The target is a thioesterase family protein from the Bacillaceae. The site is a stretch of β-strands and their adjoining loops, where hydrophobic side chains lie among mostly basic charged ones.

Target sequence: MQTTTEIIVQEVDLDYLGHVNYNKYIAYLEQGVGDWYDGVGVSHAYLAENKIGTVLVKLEVSYLKEARLGDLLRVVTTPSKVGTKSFVMRQEIYNQRDELITESTKIFVMFNISSRKSTPVIEQIRSGFVDED

Starting minibinder, 93 residues: DEDENGIFVLAVQDLETGAVGFLLIDNISYDRAMRLFDDDELLNDILRAIMAQASDIGPSVLDAIEEDFDAVAEKTVEVDGETYTVTLFRMRD

Computed backbone of the complex, before any changes:
Amino acid sequence: MQTTTEIIVQEVDLDYLGHVNYNKYIAYLEQGVGDWYDGVGVSHAYLAENKIGTVLVKLEVSYLKEARLGDLLRVVTTPSKVGTKSFVMRQEIYNQRDELITESTKIFVMFNISSRKSTPVIEQIRSGFVDED
Amino acid sequence: DEDENGIFVLAVQDLETGAVGFLLIDNISYDRAMRLFDDDELLNDILRAIMAQASDIGPSVLDAIEEDFDAVAEKTVEVDGETYTVTLFRMRD
């Protein structure tokens, strides 16, 4: 299952030179992951109630073009691969002209927050990697 | 095919402390990943940066990586009197 998160670049997102702060690109990508979790039925509340966490093992980000004030960005979040205890998400940010401005790969590991041990990927997340179509 | 691009993780474990650091290498061929792994000078240069990101959950993360990735190369590296295991993992298809 692929999700798209729409973001309008705000003035607060800009640095003193009028460029989008690089930390804001990371935040846009994180919002995309959050929307993807919501799409597979894994809300913030669900994770907290079940003592489930995911750990970002590593993030790679390529900044290809600048975003500007008022741009309509589309953060596209795509499941790439799922293992027994880990999963990989690919993310891309496009502007309103369909230009690719940012791309990223994230590896997550499933965790039990209380035991601090890795656990199998929950079925809701796994279901997002299987496409019945 | 060894020329297909894949997802690789370089795991570095300090043998004394057990701490584990990771480096993700996305969209790289097996042959290029192996050339990076075989480059001792490069590994020594980046090893400190990798270990700077190590955490107490690193061993548990390594267990998950070992389950879902294939260890395709492993070696021992000594830097400044400390000994590390460096393992190159490739995510299974």

The target's V55, V57, V88, I107, V109 and F111 supply the nonpolar surface, with K58, E60, K81, R116 and the G83–K85 loop nearby. Every structure here is computed, and each substitution's effect is inferred from a predicted interface rather than measured. Each variant is made from the best design so far, the template. Substitutions are always in the binder.

## Variant 1: D31G, V79R

D31G falls in helix 1 and V79R in strand 3, where neither original residue keeps contact with the target. The variant is predicted to bind about as avidly as the starting design, which remains the template. The new residues also stay off the interface, probably explaining why the change in charge matters so little.

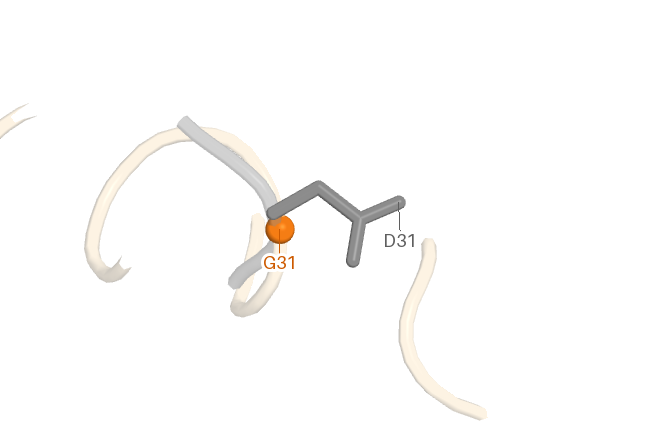
D31G, with no target residue near enough to draw; close-ups show the old side chain in gray, the new in orange and target residues in blue. Dashes in these pictures mark polar contacts in a single prediction; the discussion ignores those that don't recur across predictions.

## Variant 2: D26P, V61Y

D26P replaces a loop aspartate that salt-bridges to target R90 and hydrogen-bonds to T105. V61Y enlarges a helix 3 valine lying against target V57 and F111. The computed verdict is stabilizing for binding, and this becomes the template.

P26 rests on target E60 and T105, while Y61 keeps the valine's partners and adds V55. Binder L24 and F69 gain packing, although D56 loses its salt bridge to target R116. Added packing may outweigh the lost polar contacts, but the two substitutions cannot be separated here.

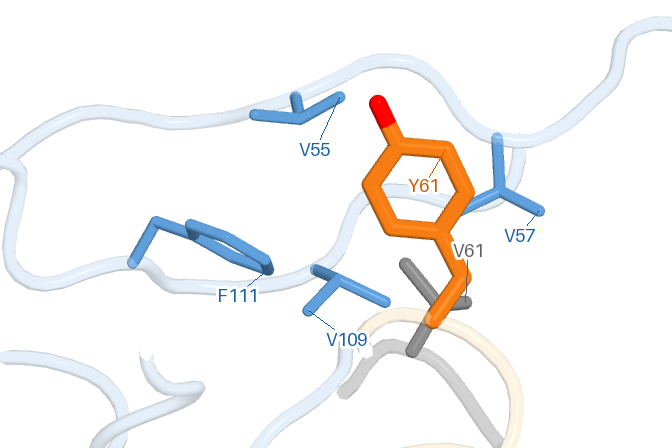
V61Y with target V55, V57, V109 and F111.

## Variant 3: Y61V, A71P

Y61V takes the ring off target V55, V57 and F111, and A71P alters a strand 3 residue outside the interface. According to the prediction, the binder is no better or worse at holding the target, so the template stands.

V61 only grazes target V109, P71 finds no partner, and binder D56 recovers its salt bridge. The tyrosine seems dispensable, leaving D26P the likelier source of the previous gain.

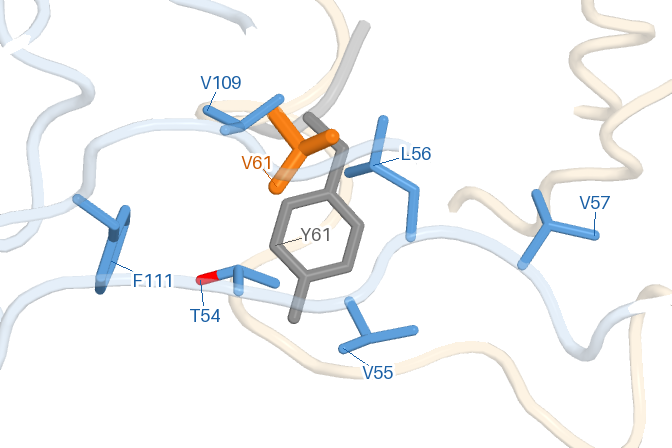
Y61V with target T54 through V57, V109 and F111.

## Variant 4: A49E

A49E puts an acid on helix 2, where the alanine has no lasting target contact. This binder is expected to bind more avidly than the template, and replaces it. E49 makes no steady contact either, so the contacts do not explain the gain. Longer-range attraction to a lysine-rich site is one possibility.

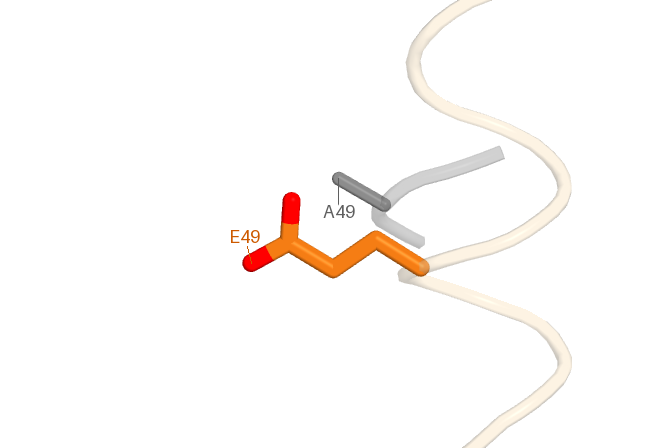
A49E, with no target residue close enough to show.

## Variant 5: Q53S, A64G

Q53S shortens a helix 2 glutamine that hydrogen-bonds to target K58. A64G removes a helix 3 methyl group nestled against target K85 and V109. The pair is modelled as destabilizing for binding and is dropped.

Both new residues merely brush their old partners, though binder I65 gains packing on target I107 and V109. Glycine gives up contact surface and tends to loosen helices, making it a plausible cause, but the lost hydrogen bond could also contribute.

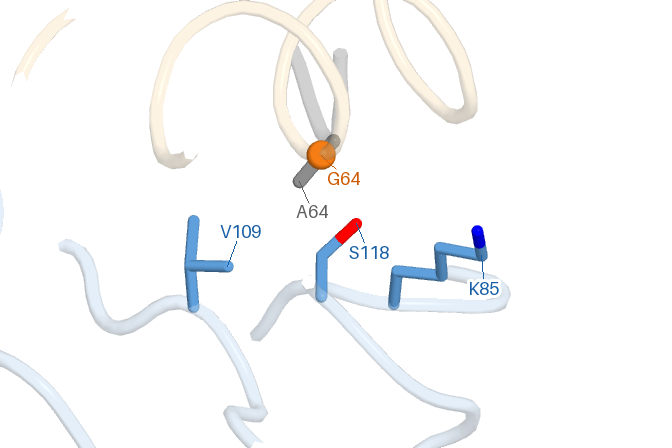
A64G with target K85, V109 and S118.

## Variant 6: L23R, L24P, Y61V, T85L

In strand 2, L23R changes a residue with no target partner, and L24P one that lies across target K58, T105, K106 and I107. Y61V removes the ring from target V55 and V57, while T85L is off the interface in strand 4. The prediction makes this binder better at holding the target, and all four are carried forward.

R23 forms a salt bridge with target E60, despite sitting near the like charge of K58. P24 retains K58 and I107, V61 makes only glancing contacts, and L85 makes none. Binder D56 regains target R116, while binder Q53 loses its hydrogen bond. The salt bridges may account for the gain, though no substitution is isolated.

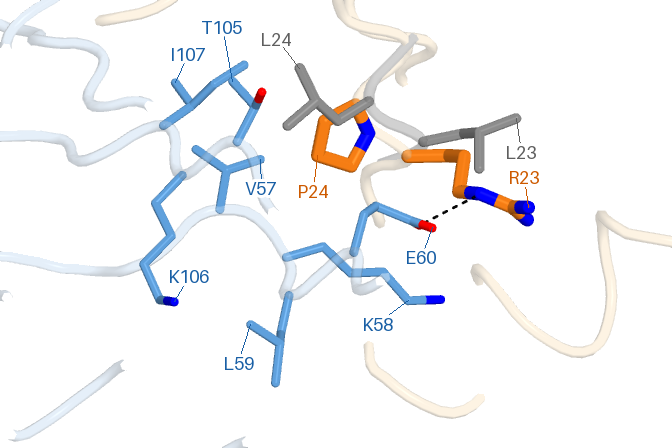
L24P and L23R with target V57 through E60 and T105 through I107.

## Variant 7: D56E, F69L

D56E lengthens the loop aspartate paired with target R116, and F69L replaces a strand 3 ring that skims target S86. The variant is predicted to bind far less avidly than the template and is set aside.

E56 loses the salt bridge, L69 still skims S86, and binder I7 comes off target K81 and V88. New contacts from binder V61 and E67 apparently do not compensate. The bridge may depend on side-chain length as well as charge, or losing the ring may disturb the binder's own packing.

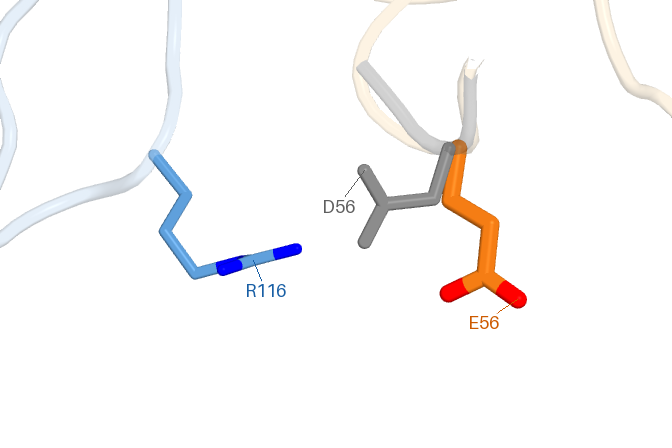
D56E with target R116.

## Variant 8: D68L

D68L replaces a helix 3 aspartate that sits against target G83 and T84, hydrogen-bonding to the backbone of T84, K85 and S86 and to the S86 side chain. In the model it is strongly destabilizing for binding, and the template stays.

The binder can no longer be placed reliably on the target. A carboxylate is well suited to gathering a loop's backbone amides, whereas leucine's side chain accepts no hydrogen bonds, so D68 probably acts as an anchor.

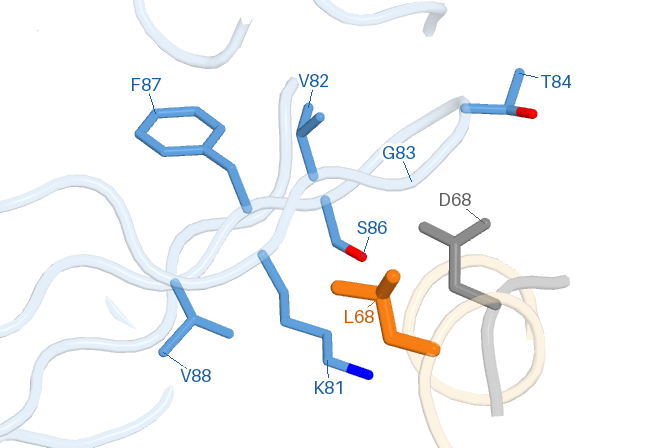
D68L with target residues including G83, T84 and S86.

## Variant 9: P26I, E67M

P26I changes the loop proline resting on target T105, and E67M the helix 3 glutamate lying along target T84 and K85. According to the prediction, they make the binder much worse at holding the target, and neither is kept.

I26 touches target E60, T105 and I107, while M67 keeps only T84. Despite the isoleucine's wider reach, the cost may lie in a less constrained loop, the loss of an acid beside K85, or both.

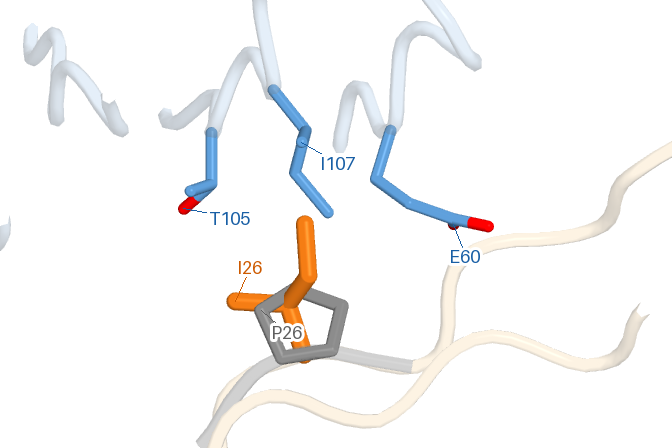
P26I with target E60, T105 and I107.

## Variant 10: R23N, V61L, A64D, D93W

R23N and D93W remove the salt-bridge partners of target E60 and K81, respectively. V61L enlarges a valine that brushes target V55, V57 and V109, and A64D puts a charge where alanine meets target K85 and V109. This binder is expected to bind far less avidly than the template, which is retained.

No dependable binding geometry emerges. Losing the salt bridges and pressing a carboxylate against a valine could each be costly, but their shares are unknown.

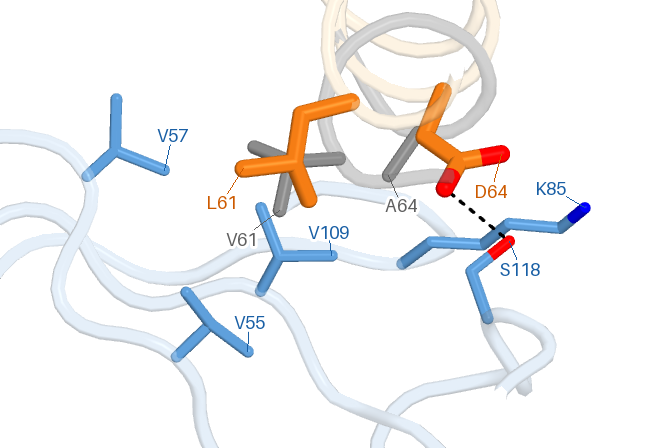
A64D and V61L with target V55, V57, K85, V109 and S118.

## Variant 11: D1N, I25F

D1N is at the amino terminus and I25F in strand 2, and neither old residue engages the target. The predicted effect is stabilizing for binding, so both enter the template.

N1 and F25 are also out of contact, leaving the gain unexplained. F25 might support the segment carrying binder P24 and P26, but that is conjecture.

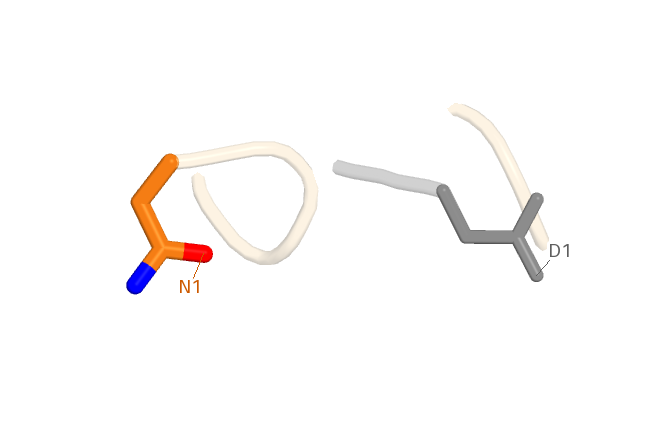
D1N, with the old binder laid onto the new pose and no target residue near enough to draw.

## Variant 12: D14N, N44G, Q53R, I57A

D14N in strand 1 and N44G in helix 2 lie outside the interface. Q53R changes a glutamine grazing target K58, and I57A trims a helix 3 isoleucine seated on target V55 and F111. The model has this binder much worse at holding the target, and it is discarded.

A57 still meets both partners, while the other new residues have no stable contact. Less buried surface, a helical glycine and a positive charge near K58 are all possible causes.

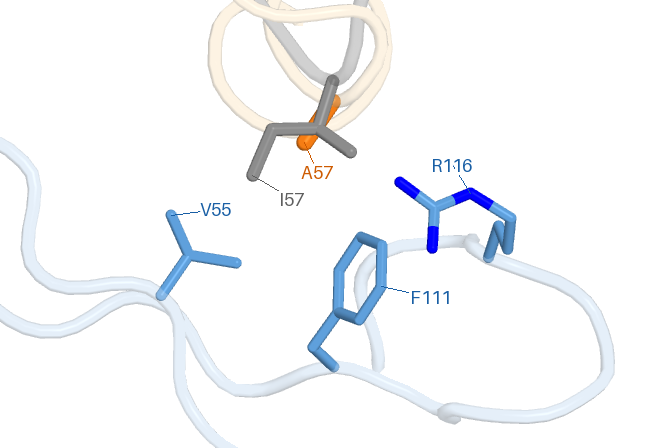
I57A with target V55, F111 and R116.

## Variant 13: R23L, P24L, E49A, D93N

R23L removes the bridge to target E60, and P24L replaces the proline now against target K58 and E60. E49A removes an acid that now brushes K58, and D93N neutralizes the side chain paired with target K81. Predicted binding is far less avid than the template's, so none is adopted.

The model cannot settle on a placement. The substitutions strip away several charges that complement the site, which is a reasonable but untested explanation.

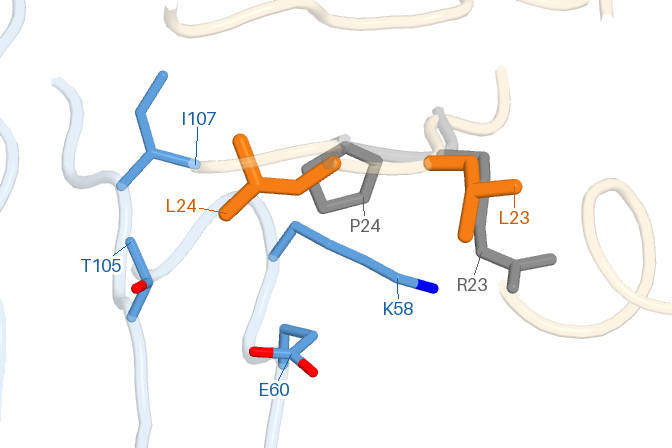
P24L and R23L with target K58, E60, T105 and I107.

## Variant 14: D68S

D68S puts a small hydroxyl side chain in place of the aspartate hydrogen-bonded to target T84, K85 and S86. The computed verdict is strongly destabilizing for binding, and D68 stays.

Again there is no trustworthy pose. Since neither leucine nor serine serves, the target loop probably needs the carboxylate's reach, charge and ability to accept several hydrogen bonds at once.

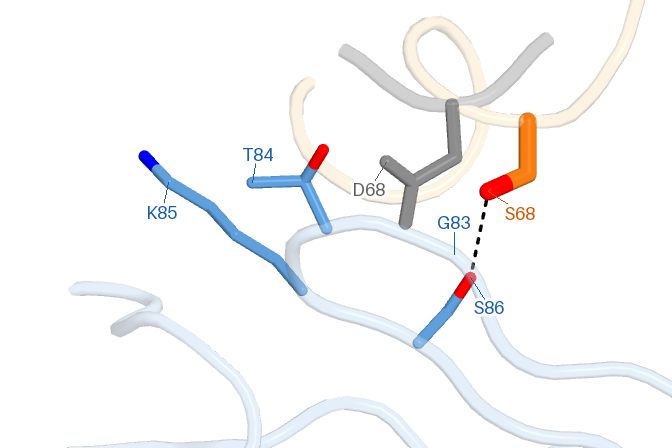
D68S with target G83, T84, K85 and S86.

## Variant 15: I7F, R92I

I7F enlarges a strand 1 isoleucine tucked against target K81 and V88. R92I replaces a loop arginine in marginal contact with K81. By the prediction, the binder becomes far worse at holding the target, and the template is unchanged.

The complex is too uncertain to read contacts from. The ring may be too bulky for the isoleucine's space, although R92I could share responsibility.

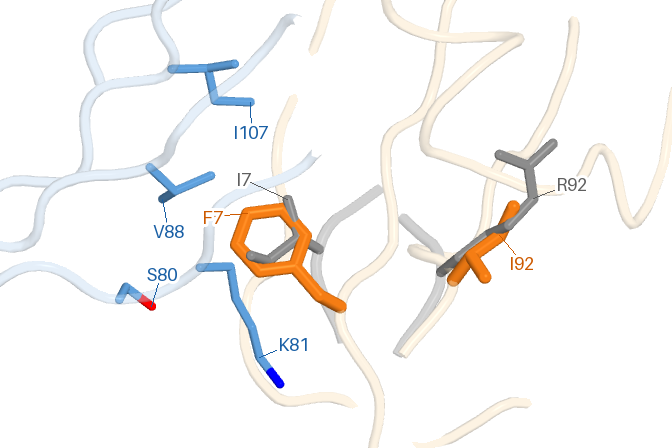
I7F and R92I with target S80, K81, V88 and I107.

## Variant 16: I50A, Q53S

I50A and Q53S both shrink helix 2 side chains. I50 has no regular target partner, and Q53 only grazes target K58. The variant is expected to bind more avidly than the template and takes its place.

S53 now packs against K58, and A50 lightly touches it, so smaller side chains may let the helix approach the lysine. In variant 5, Q53S came with A64G and cost a hydrogen bond that is already absent here, which may explain the different outcome.

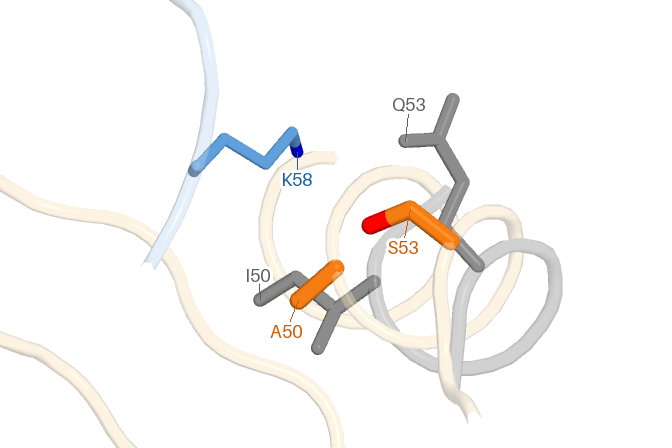
Q53S and I50A with target K58.

## Variant 17: D31R

D31R reverses the charge of a helix 1 residue that makes no sustained target contact. It is modelled as neutral for binding and is not carried forward.

R31 also stays clear of the target, though binder S60 picks up packing on target F111. Together with variant 1, this suggests a tolerant position.

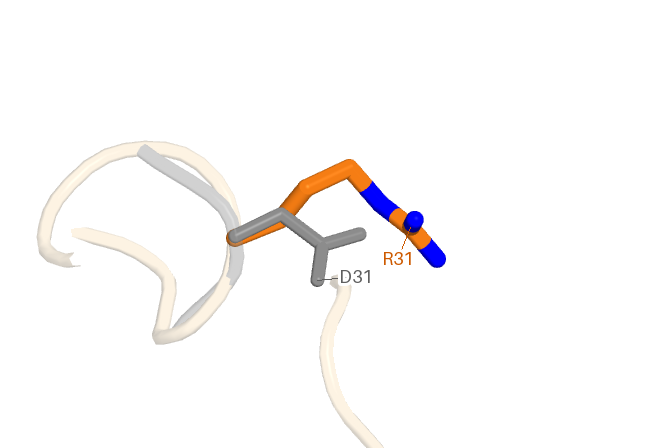
D31R, with no target residue within drawing distance.

## Variant 18: I7V, R23P

I7V shortens the isoleucine on target K81 and V88, and R23P removes the arginine paired with target E60. According to the prediction, the binder is much worse at holding the target, so the template stands.

V7 meets target I107 instead, P23 has no partner, and binder P24 and P26 lose their packing. Target K58 now hydrogen-bonds to binder N27 and the backbone of F8 and F25. This looks like a shifted interface, which either substitution could cause.

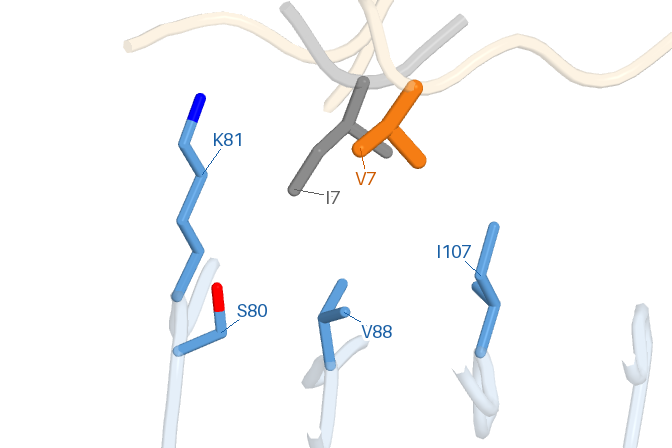
I7V with target S80, K81, V88 and I107.

## The final design

The best design is variant 16, predicted to bind far better than the start. It carries D1N, L23R, L24P, I25F, D26P, A49E, I50A, Q53S and T85L, and its interface is modelled with confidence.

Final sequence: NEDENGIFVLAVQDLETGAVGFRPFPNISYDRAMRLFDDDELLNDILREAMASASDIGPSVLDAIEEDFDAVAEKTVEVDGETYLVTLFRMRD

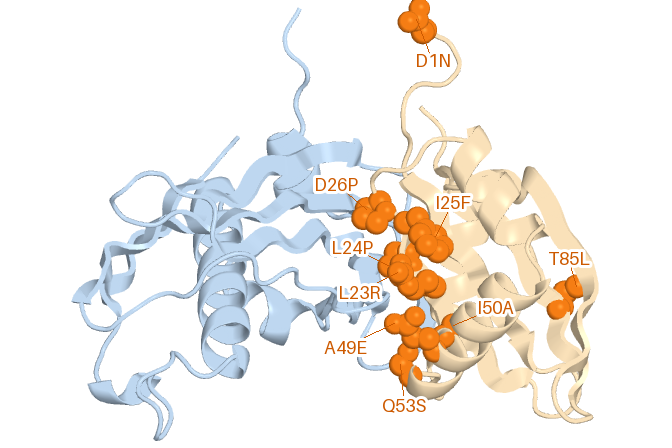
The whole final complex, with the target in pale blue, the binder in pale orange and side chains that differ from the start as orange spheres.

## What this target wants

The predictions most clearly favor aspartate at binder position 68, hydrogen-bonded to target T84, K85 and S86. They also favor nonpolar packing: binder I7 and M91 on target K81 and V88, F22 on V57, I57 on V55 and F111, and A64 on K85 and V109, although F22 and M91 are never varied.

Complementary charges complete the favored interface, with binder R23, D56 and D93 paired to target E60, R116 and K81, respectively, and binder E67 alongside target K85. The preferred binder also has prolines at 24 and 26, glutamate at 49, and small residues at 50 and 53 near target K58.

Above all, the predictions argue against replacing D68. Less certainly, because these changes come in groups, they disfavor resizing I7, shrinking I57, putting glycine or aspartate at 64, and disturbing the salt bridges, even by exchanging aspartate for glutamate.